Q: What are the target and the starting design?

A: The target is an ArsC/Spx/MgsR family protein from Alphaproteobacteria: MALTLWHNPRCSKSRAAMKLLDDRGAAYSTRLYLKEPPSAEEVMGLANRIGRPVSEIVRTKEKAYGELGLAAADDAALALAIAENPILLERPILDDGVRAVIGRPPENIIALL

The starting design is a 77-residue minibinder: GEYERLARFFESRFSRLLAEGNPAKSAVFLRLLRRLAKRNYKRFRRYRKKGDSRASYYEFRSRFYSDEYRRFKRKLQ

Here is the predicted structure of the unmutated complex.
């Protein structure tokens, strides 16, 4: 299965996840989701592969969260908001196309290796 | 492309919200569309001021969300 790391290079936990993959010799591709935002469908698929509602993969402390009034939003609305404002996406995420894991702490990604 | 995917997403979402008939849920989604339009409009103005070519992208996106807002609001009436 192809591994994709959903990555923000400015995030220390995302960098730590990348280092863990490199140290393990894992083959993976990198999704720089801030430059190549996911669609709402991709966000919902990602949440499904993680096994969590979209509300558990949104960064509620971001300015956009309050500005868009997302506390009352359902998963589809949250997914749209993340697609439009990808800074809202929790990271890092390791994704093998069947399952995905949030790397918080980064070591959690080992479950997919 | 991207706008075709968004249009299909909205058709599906509007149909589902209308079928459920939940006014609170529909109101939340309607407000989100308006806020996304406003947010993209602000981005358009910022990039236009800088002379940045990204301005046209955000102008179009703002108009797209404004149009979707009006479409859904009409369907709720």
């Amino acid at each position: 299965m192809a591994l994709t790391l959903w990555h923000n290079p400015r995030c220390s936990k995302s960098r730590a996840a990348m280092k863990l993959l490199d140290d393990r010799g894992a083959a993976y591709s990198t999704r720089l989701y801030l430059k190549e935002p996911p669609s709402a469908e991709e966000v919902m698929g990602l949440a499904n592969r993680i096994g969590r509602p979209v509300s558990e993969i949104v960064r509620t402390k971001e300015k956009a969260y309050g500005e868009l009034g997302l506390a009352a939003a359902d998963d589809a609305a949250l997914a749209l908001a993340i697609a439009e404002n990808p800074i809202l996406l929790e990271r890092p995420i390791l994704d093998d196309g069947v399952r995905a894991v949030i790397g918080r702490p980064p070591e959690n990604i080992i479950a997919l290796l | 492309g991207e706008y075709e995917r968004l249009a299909r997403f909205f058709e599906s979402r509007f149909s589902r919200l209308l079928a459920e008939g939940n006014p609170a849920k529909s109101a939340v989604f309607l407000r989100l569309l308006r806020r996304l339009a406003k947010r993209n409009y602000k981005r358009f103005r910022r990039y236009r001021k800088k002379g940045d070519s990204r301005a046209s992208y955000y102008e179009f996106r703002s108009r797209f969300y404004s149009d979707e807002y009006r479409r859904f609001k009409r369907k709720l009436q």

Nothing here is measured: structures and outcomes alike are predictions.

Q: How does the binder sit?

A: Its first helix lays Phe9 against target Ala40 and Ala76, and pairs Arg13 with target Asp74. Along the second, Val28, Phe29, Leu32 and Leu36 cover a largely nonpolar patch including target Ala73, Ala77, Leu68 and Leu80, while Arg39, Asn40 and Arg43 meet target Glu67, Glu84 and Asn85. From the third, Arg61 and Tyr65 reach Glu84. Each mutant is compared with the template, the best design so far.

Q: What does L36I do?

A: Predicted affinity is lower. In the second helix, Leu36 touches target Leu68, Leu80 and Glu84. Isoleucine, which branches nearer the backbone, misses Leu68, and binder Arg43 loses its hydrogen bond to target Asn85.

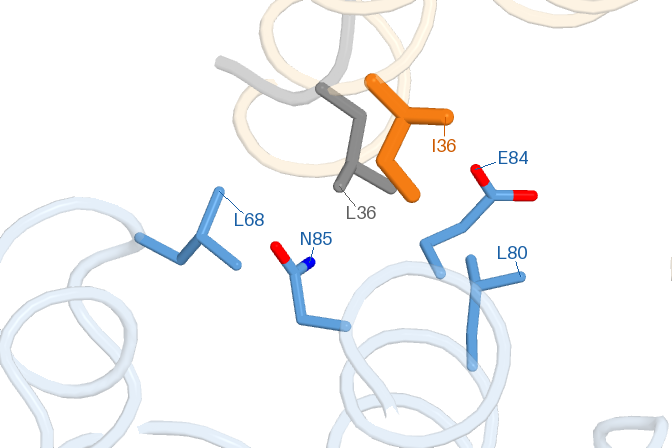
L36I beside target Leu68, Leu80, Glu84 and Asn85, with the old side chain gray, the new one orange and target residues blue. Only one of the repeated predictions is pictured each time, with dashes for its possible hydrogen bonds; only those that persist from model to model count as bonds in the text.

Q: And K25S, in the same helix?

A: Predicted affinity is much lower. Lys25 only grazes target Asp74, and serine makes no lasting contact. A positive charge near that aspartate may matter more than the light touch suggests.

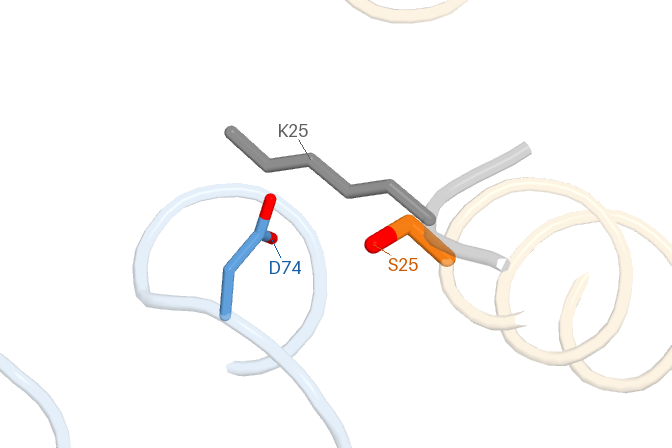
K25S with target Asp74.

Q: What about L6A, in the first helix?

A: It gives much lower predicted affinity. Leu6 brushes target Leu80, which alanine cannot reach. So small a contact hardly explains the drop; leucine may also support the binder's own fold.

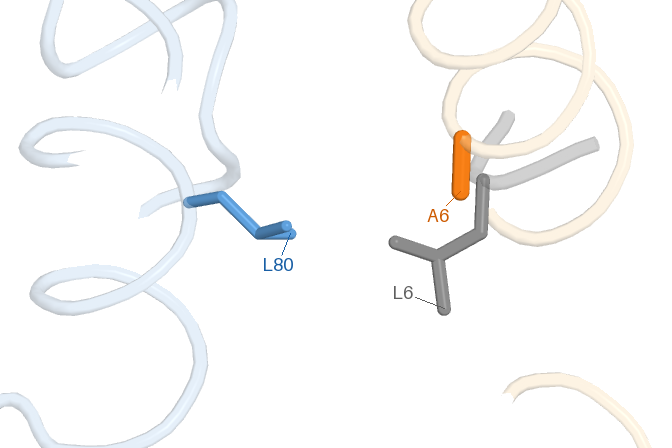
L6A with target Leu80.

Q: How does F9I+F29I fare?

A: Predicted affinity is far lower. In the template, Phe9 rests on target Ala40 and Ala76, and Phe29 on Ala77 and Leu80. With two isoleucines the binder cannot be placed reliably. The broad rings probably fill this surface better, but neither substitution can be blamed alone.

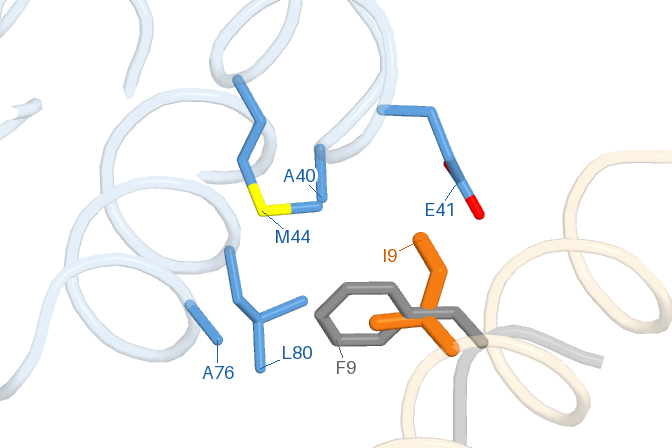
F9I, with the mutant overlaid on the template's pose, near target Ala40, Ala76 and Leu80.

Q: What happens with R61K, in the third helix?

A: Predicted affinity is higher, and this mutant becomes the template. Lysine keeps arginine's salt bridge to target Glu84. Binder Asn40 loses its hydrogen bond to that glutamate, and binder Glu2 brings a negative charge near it, so the contacts do not explain the gain.

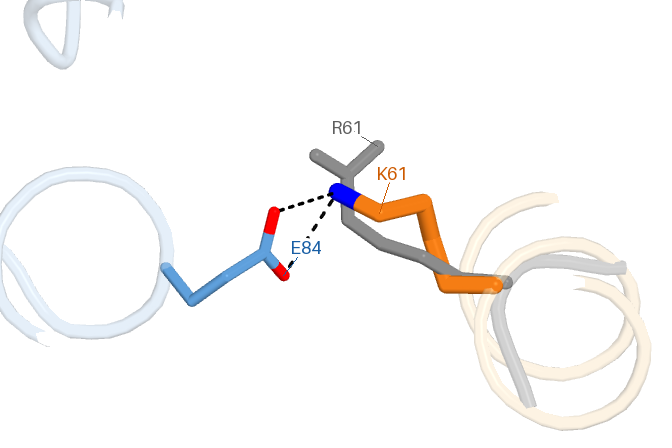
R61K with target Glu84.

Q: And S26I, in the second helix?

A: Predicted affinity is much lower. Neither side chain holds a target contact, yet binder Phe9 leaves target Ala40 and Leu80, while binder Arg5 pairs with target Glu41. The bulkier isoleucine may nudge the first helix out of place.

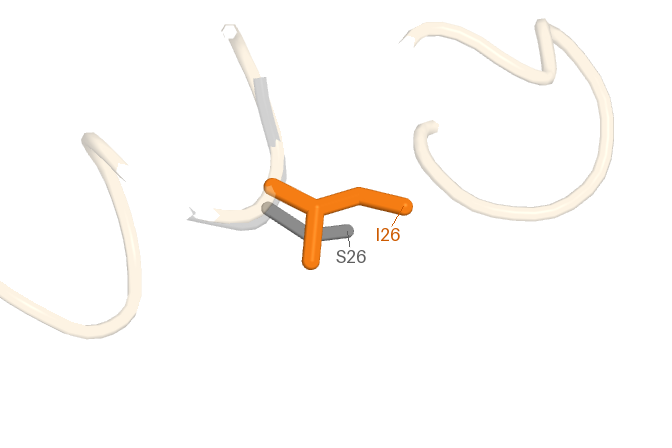
S26I, with no target residue close enough to draw.

Q: What comes of F10Y+R43K?

A: The pair has far lower predicted affinity. Tyr10 touches target Leu80 as Phe10 does. Arg43 hydrogen-bonds to target Asn85 and the Glu84 backbone, whereas the shorter lysine only skims them. Binder Phe29 also loses target Ala77. Either substitution could be responsible.

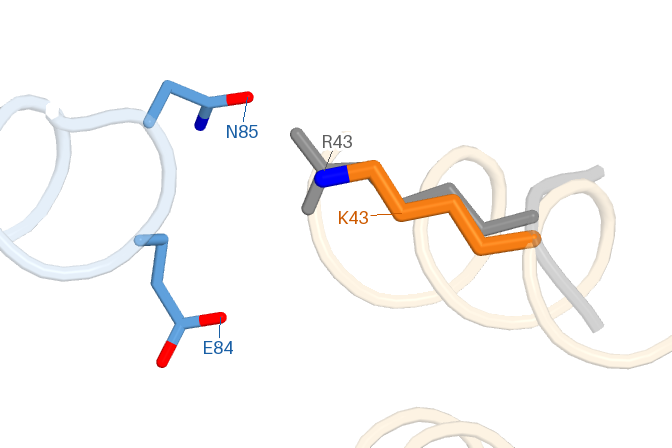
R43K with target Glu84 and Asn85.

Q: And V28K+Y65W?

A: Predicted affinity is lower, and the binder docks differently. Val28 sits against target Ala72 and Ala73, but Lys28 forms a salt bridge with Glu67 instead. Trp65 keeps tyrosine's hydrogen bond to Glu84 and gives up Leu80. The new charge pair apparently fails to repay the lost nonpolar contacts, though the substitutions' effects cannot be separated.

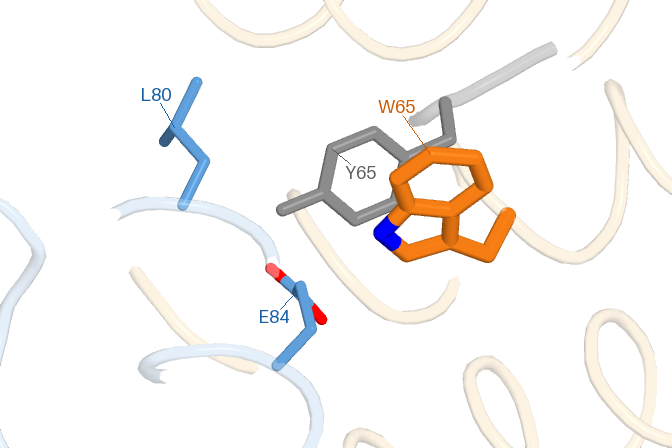
Y65W with target Leu80 and Glu84.

Q: What does F9Y do?

A: Predicted affinity is lower. Phe9 lies against target Ala40, Ala76 and Leu80. Tyrosine keeps Ala40 and hydrogen-bonds to the Ala76 backbone, but loses Leu80. This pocket seems to prefer a wholly nonpolar ring.

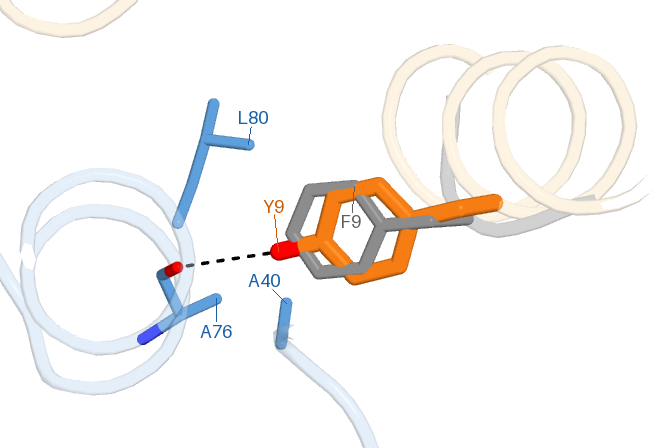
F9Y with target Ala40, Ala76 and Leu80.

Q: What about L36I on the template carrying Lys61?

A: Predicted affinity is about unchanged, and the template stays. Isoleucine again keeps target Leu80 and Glu84 and misses Leu68, but this time Arg43 retains its bond to Asn85. The cost of this substitution may depend on its surroundings.

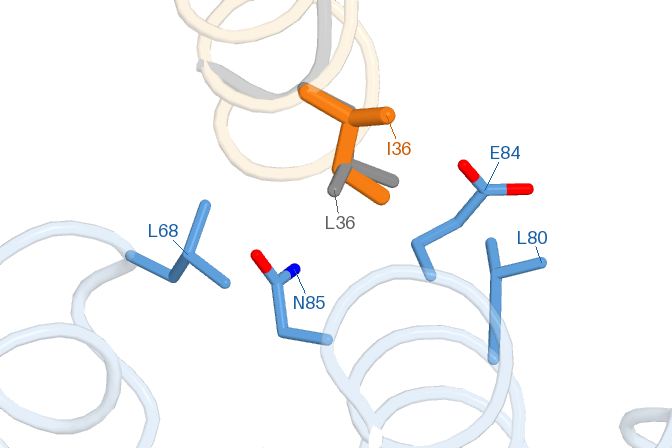
L36I with target Leu68, Leu80, Glu84 and Asn85.

Q: And R39D?

A: Predicted affinity is much lower. Arg39 forms a salt bridge with target Glu67 and a hydrogen bond with Asn85. Aspartate makes neither, merely grazing Leu68, and its negative charge is probably unwelcome near Glu67.

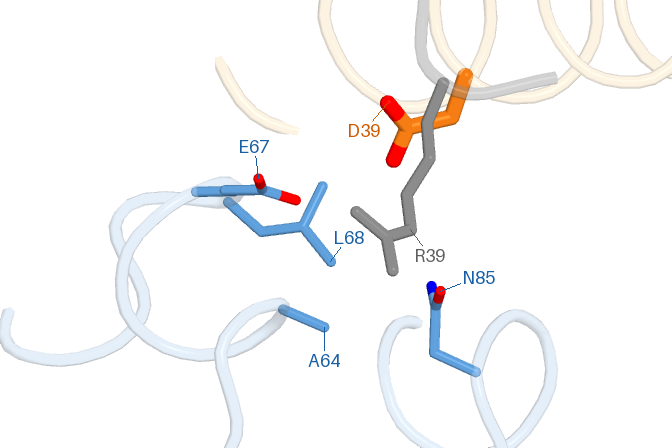
R39D with target Glu67, Leu68 and Asn85.

Q: How does L36A compare?

A: Its predicted affinity is far lower. Alanine keeps only target Glu84, losing Leu68 and Leu80. The binder shifts, Phe9 leaves Leu80, and Arg13 loses its salt bridge to target Asp74. Since isoleucine fares better, nonpolar bulk here probably helps seat the binder.

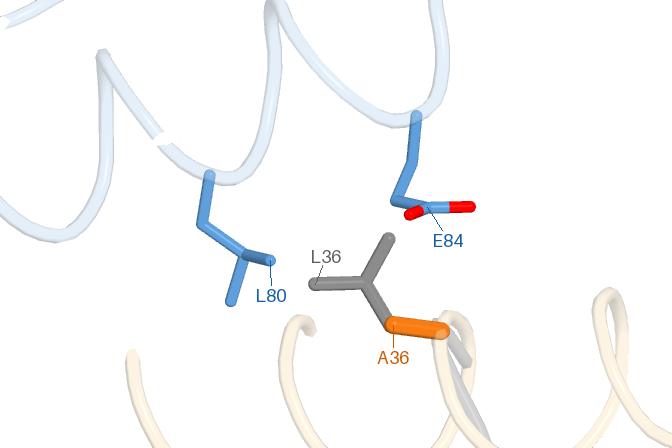
L36A, with the template overlaid on the new pose, near target Leu80 and Glu84.

Q: What happens with R43I?

A: Predicted affinity is lower. An isoleucine side chain cannot replace arginine's hydrogen bonds to target Asn85 and the Glu84 backbone, and it finds no other partner. This polar edge seems to suit a long hydrogen-bond donor.

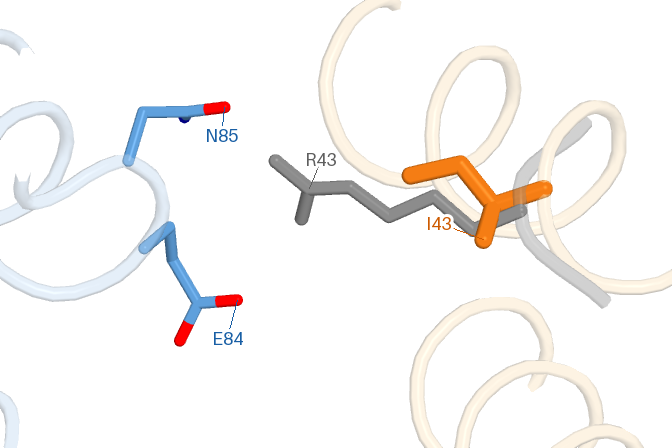
R43I with target Glu84 and Asn85.

Q: And L32K?

A: Predicted affinity is much lower. Leu32 lies against target Leu68 and Ala77. Lysine keeps Leu68, leaves Ala77 and bonds with Glu67 and Asn85 in a different binding arrangement. A charge probably fits poorly in the original nonpolar seat.

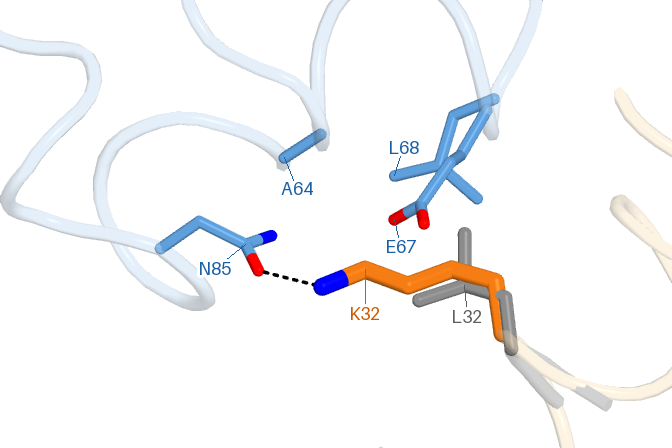
L32K, with the template overlaid on the new pose, near target Glu67, Leu68 and Asn85.

Q: What does F64L do, in the third helix?

A: Predicted affinity is much higher, making this the template. Neither residue keeps contact with the target, and binder Phe10 loses target Leu80. Leucine might let the binder's helices settle better, but the contacts offer no explanation.

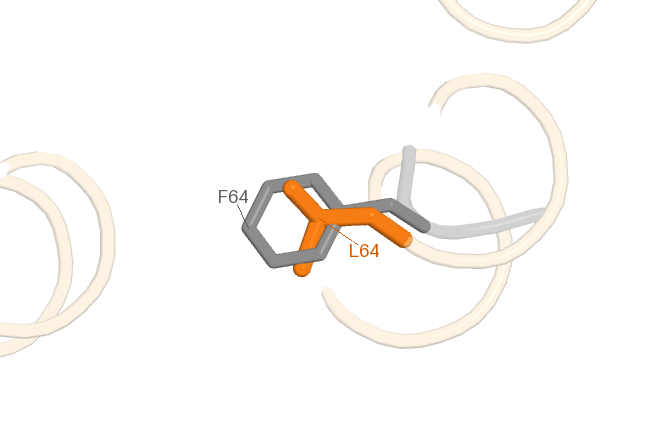
F64L, with no target residue close enough to draw.

Q: How about F9K+R13Y?

A: Predicted affinity is far lower. Phe9 now covers target Ala40, Met44, Ala76 and Leu80, all of which lysine abandons for a salt bridge with Glu41. Tyr13 stays on Ala76 but trades arginine's salt bridge to Asp74 for a hydrogen bond. Both changes could contribute.

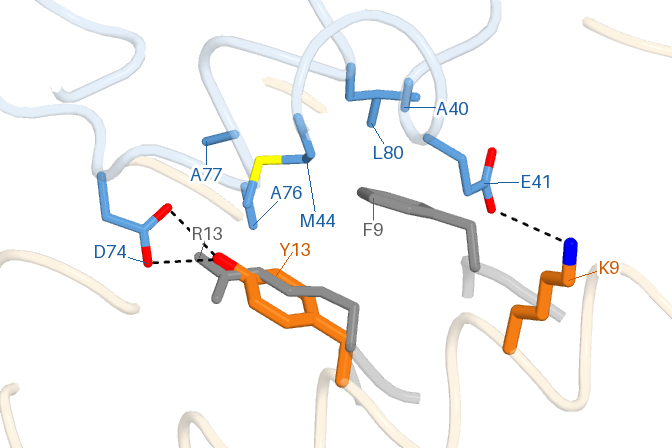
F9K+R13Y with target Ala40, Glu41, Met44, Asp74, Ala76 and Leu80.

Q: And F29S?

A: It leaves predicted affinity much lower. Small, polar serine loses the ring's hold on target Ala77 and Leu80. Binder Arg13 and Phe10 pick up contacts with those residues, apparently without compensating, and Lys25 comes away from target Asp74.

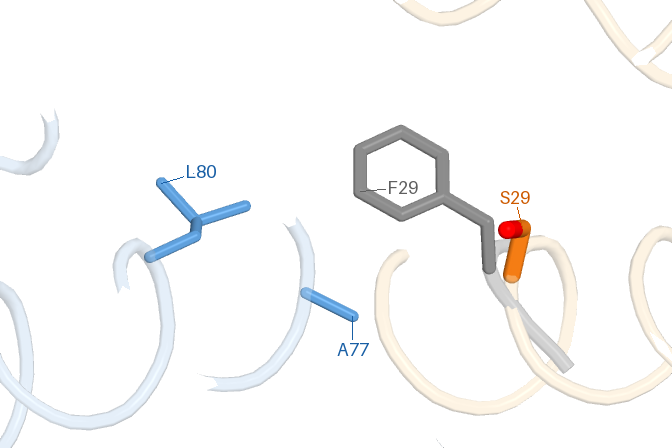
F29S with target Ala77 and Leu80.

Q: What comes of K61Y?

A: Predicted affinity is far lower, and the binder's placement becomes uncertain. Tyrosine cannot form the salt bridge that lysine and arginine both make with target Glu84, which suggests that positive charge matters here.

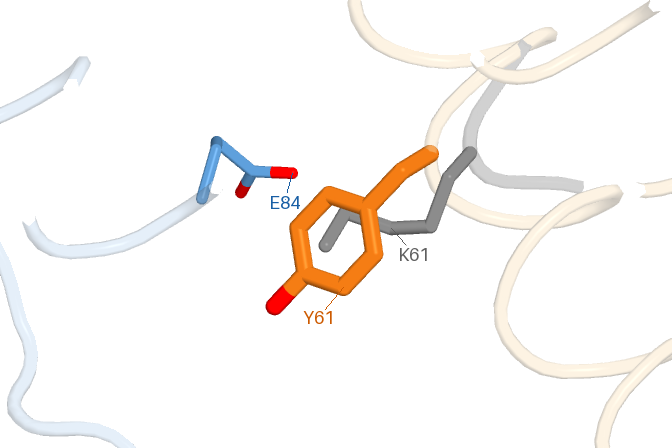
K61Y, with the mutant overlaid on the template's pose, near target Glu84.

Q: And L30I+R39Q?

A: Predicted affinity is higher, so both substitutions enter the template. Position 30 has no lasting target contact either way. Gln39 keeps the hydrogen bond to target Asn85 while giving up Ala64, Leu68 and the Glu67 salt bridge, and binder Asn40 regains its bond to Glu84. That salt bridge appears dispensable here, though neither substitution can take the credit alone.

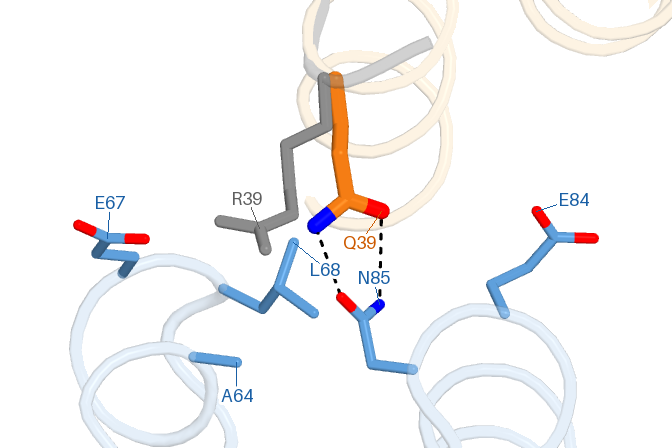
R39Q with target Ala64, Glu67, Leu68, Glu84 and Asn85.

Q: Which design is best overall?

A: The one carrying L30I+R39Q+R61K+F64L, with much higher predicted affinity than the start and a confidently modelled interface: GEYERLARFFESRFSRLLAEGNPAKSAVFIRLLRRLAKQNYKRFRRYRKKGDSRASYYEFKSRLYSDEYRRFKRKLQ

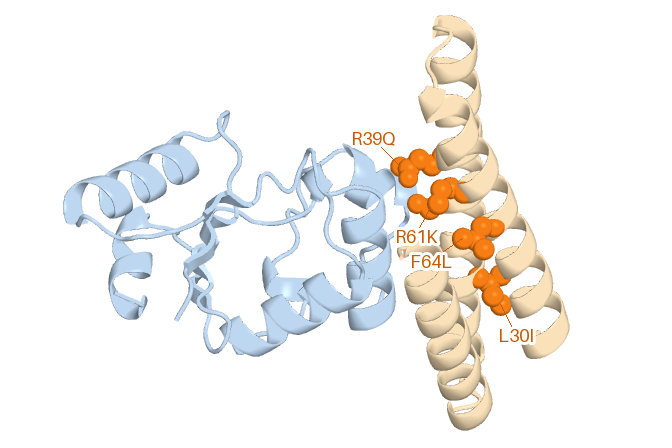
The final complex, with the target pale blue, the binder pale orange and side chains that differ from the start as orange spheres.

Q: What does this target want from a binder?

A: The predictions favor a nonpolar center over target Leu68, Ala76, Ala77 and Leu80, with phenylalanine at binder positions 9 and 29 and leucine at 32 and 36.

Around it, they favor positive side chains facing acidic ones: Arg13 and Lys25 at target Asp74, and Lys61 at Glu84. Binder Asn40, Arg43 and Tyr65 hydrogen-bond to Glu84, and Gln39 and Arg43 to Asn85. Positions with little or no target contact matter too, with leucine favored at 6 and 64, and serine over isoleucine at 26.

They disfavor shrinking the central side chains or making them polar, placing aspartate at 39, and removing the charge at 25 or 61. Mutants that trade nonpolar contacts for a new salt bridge all have lower predicted affinity.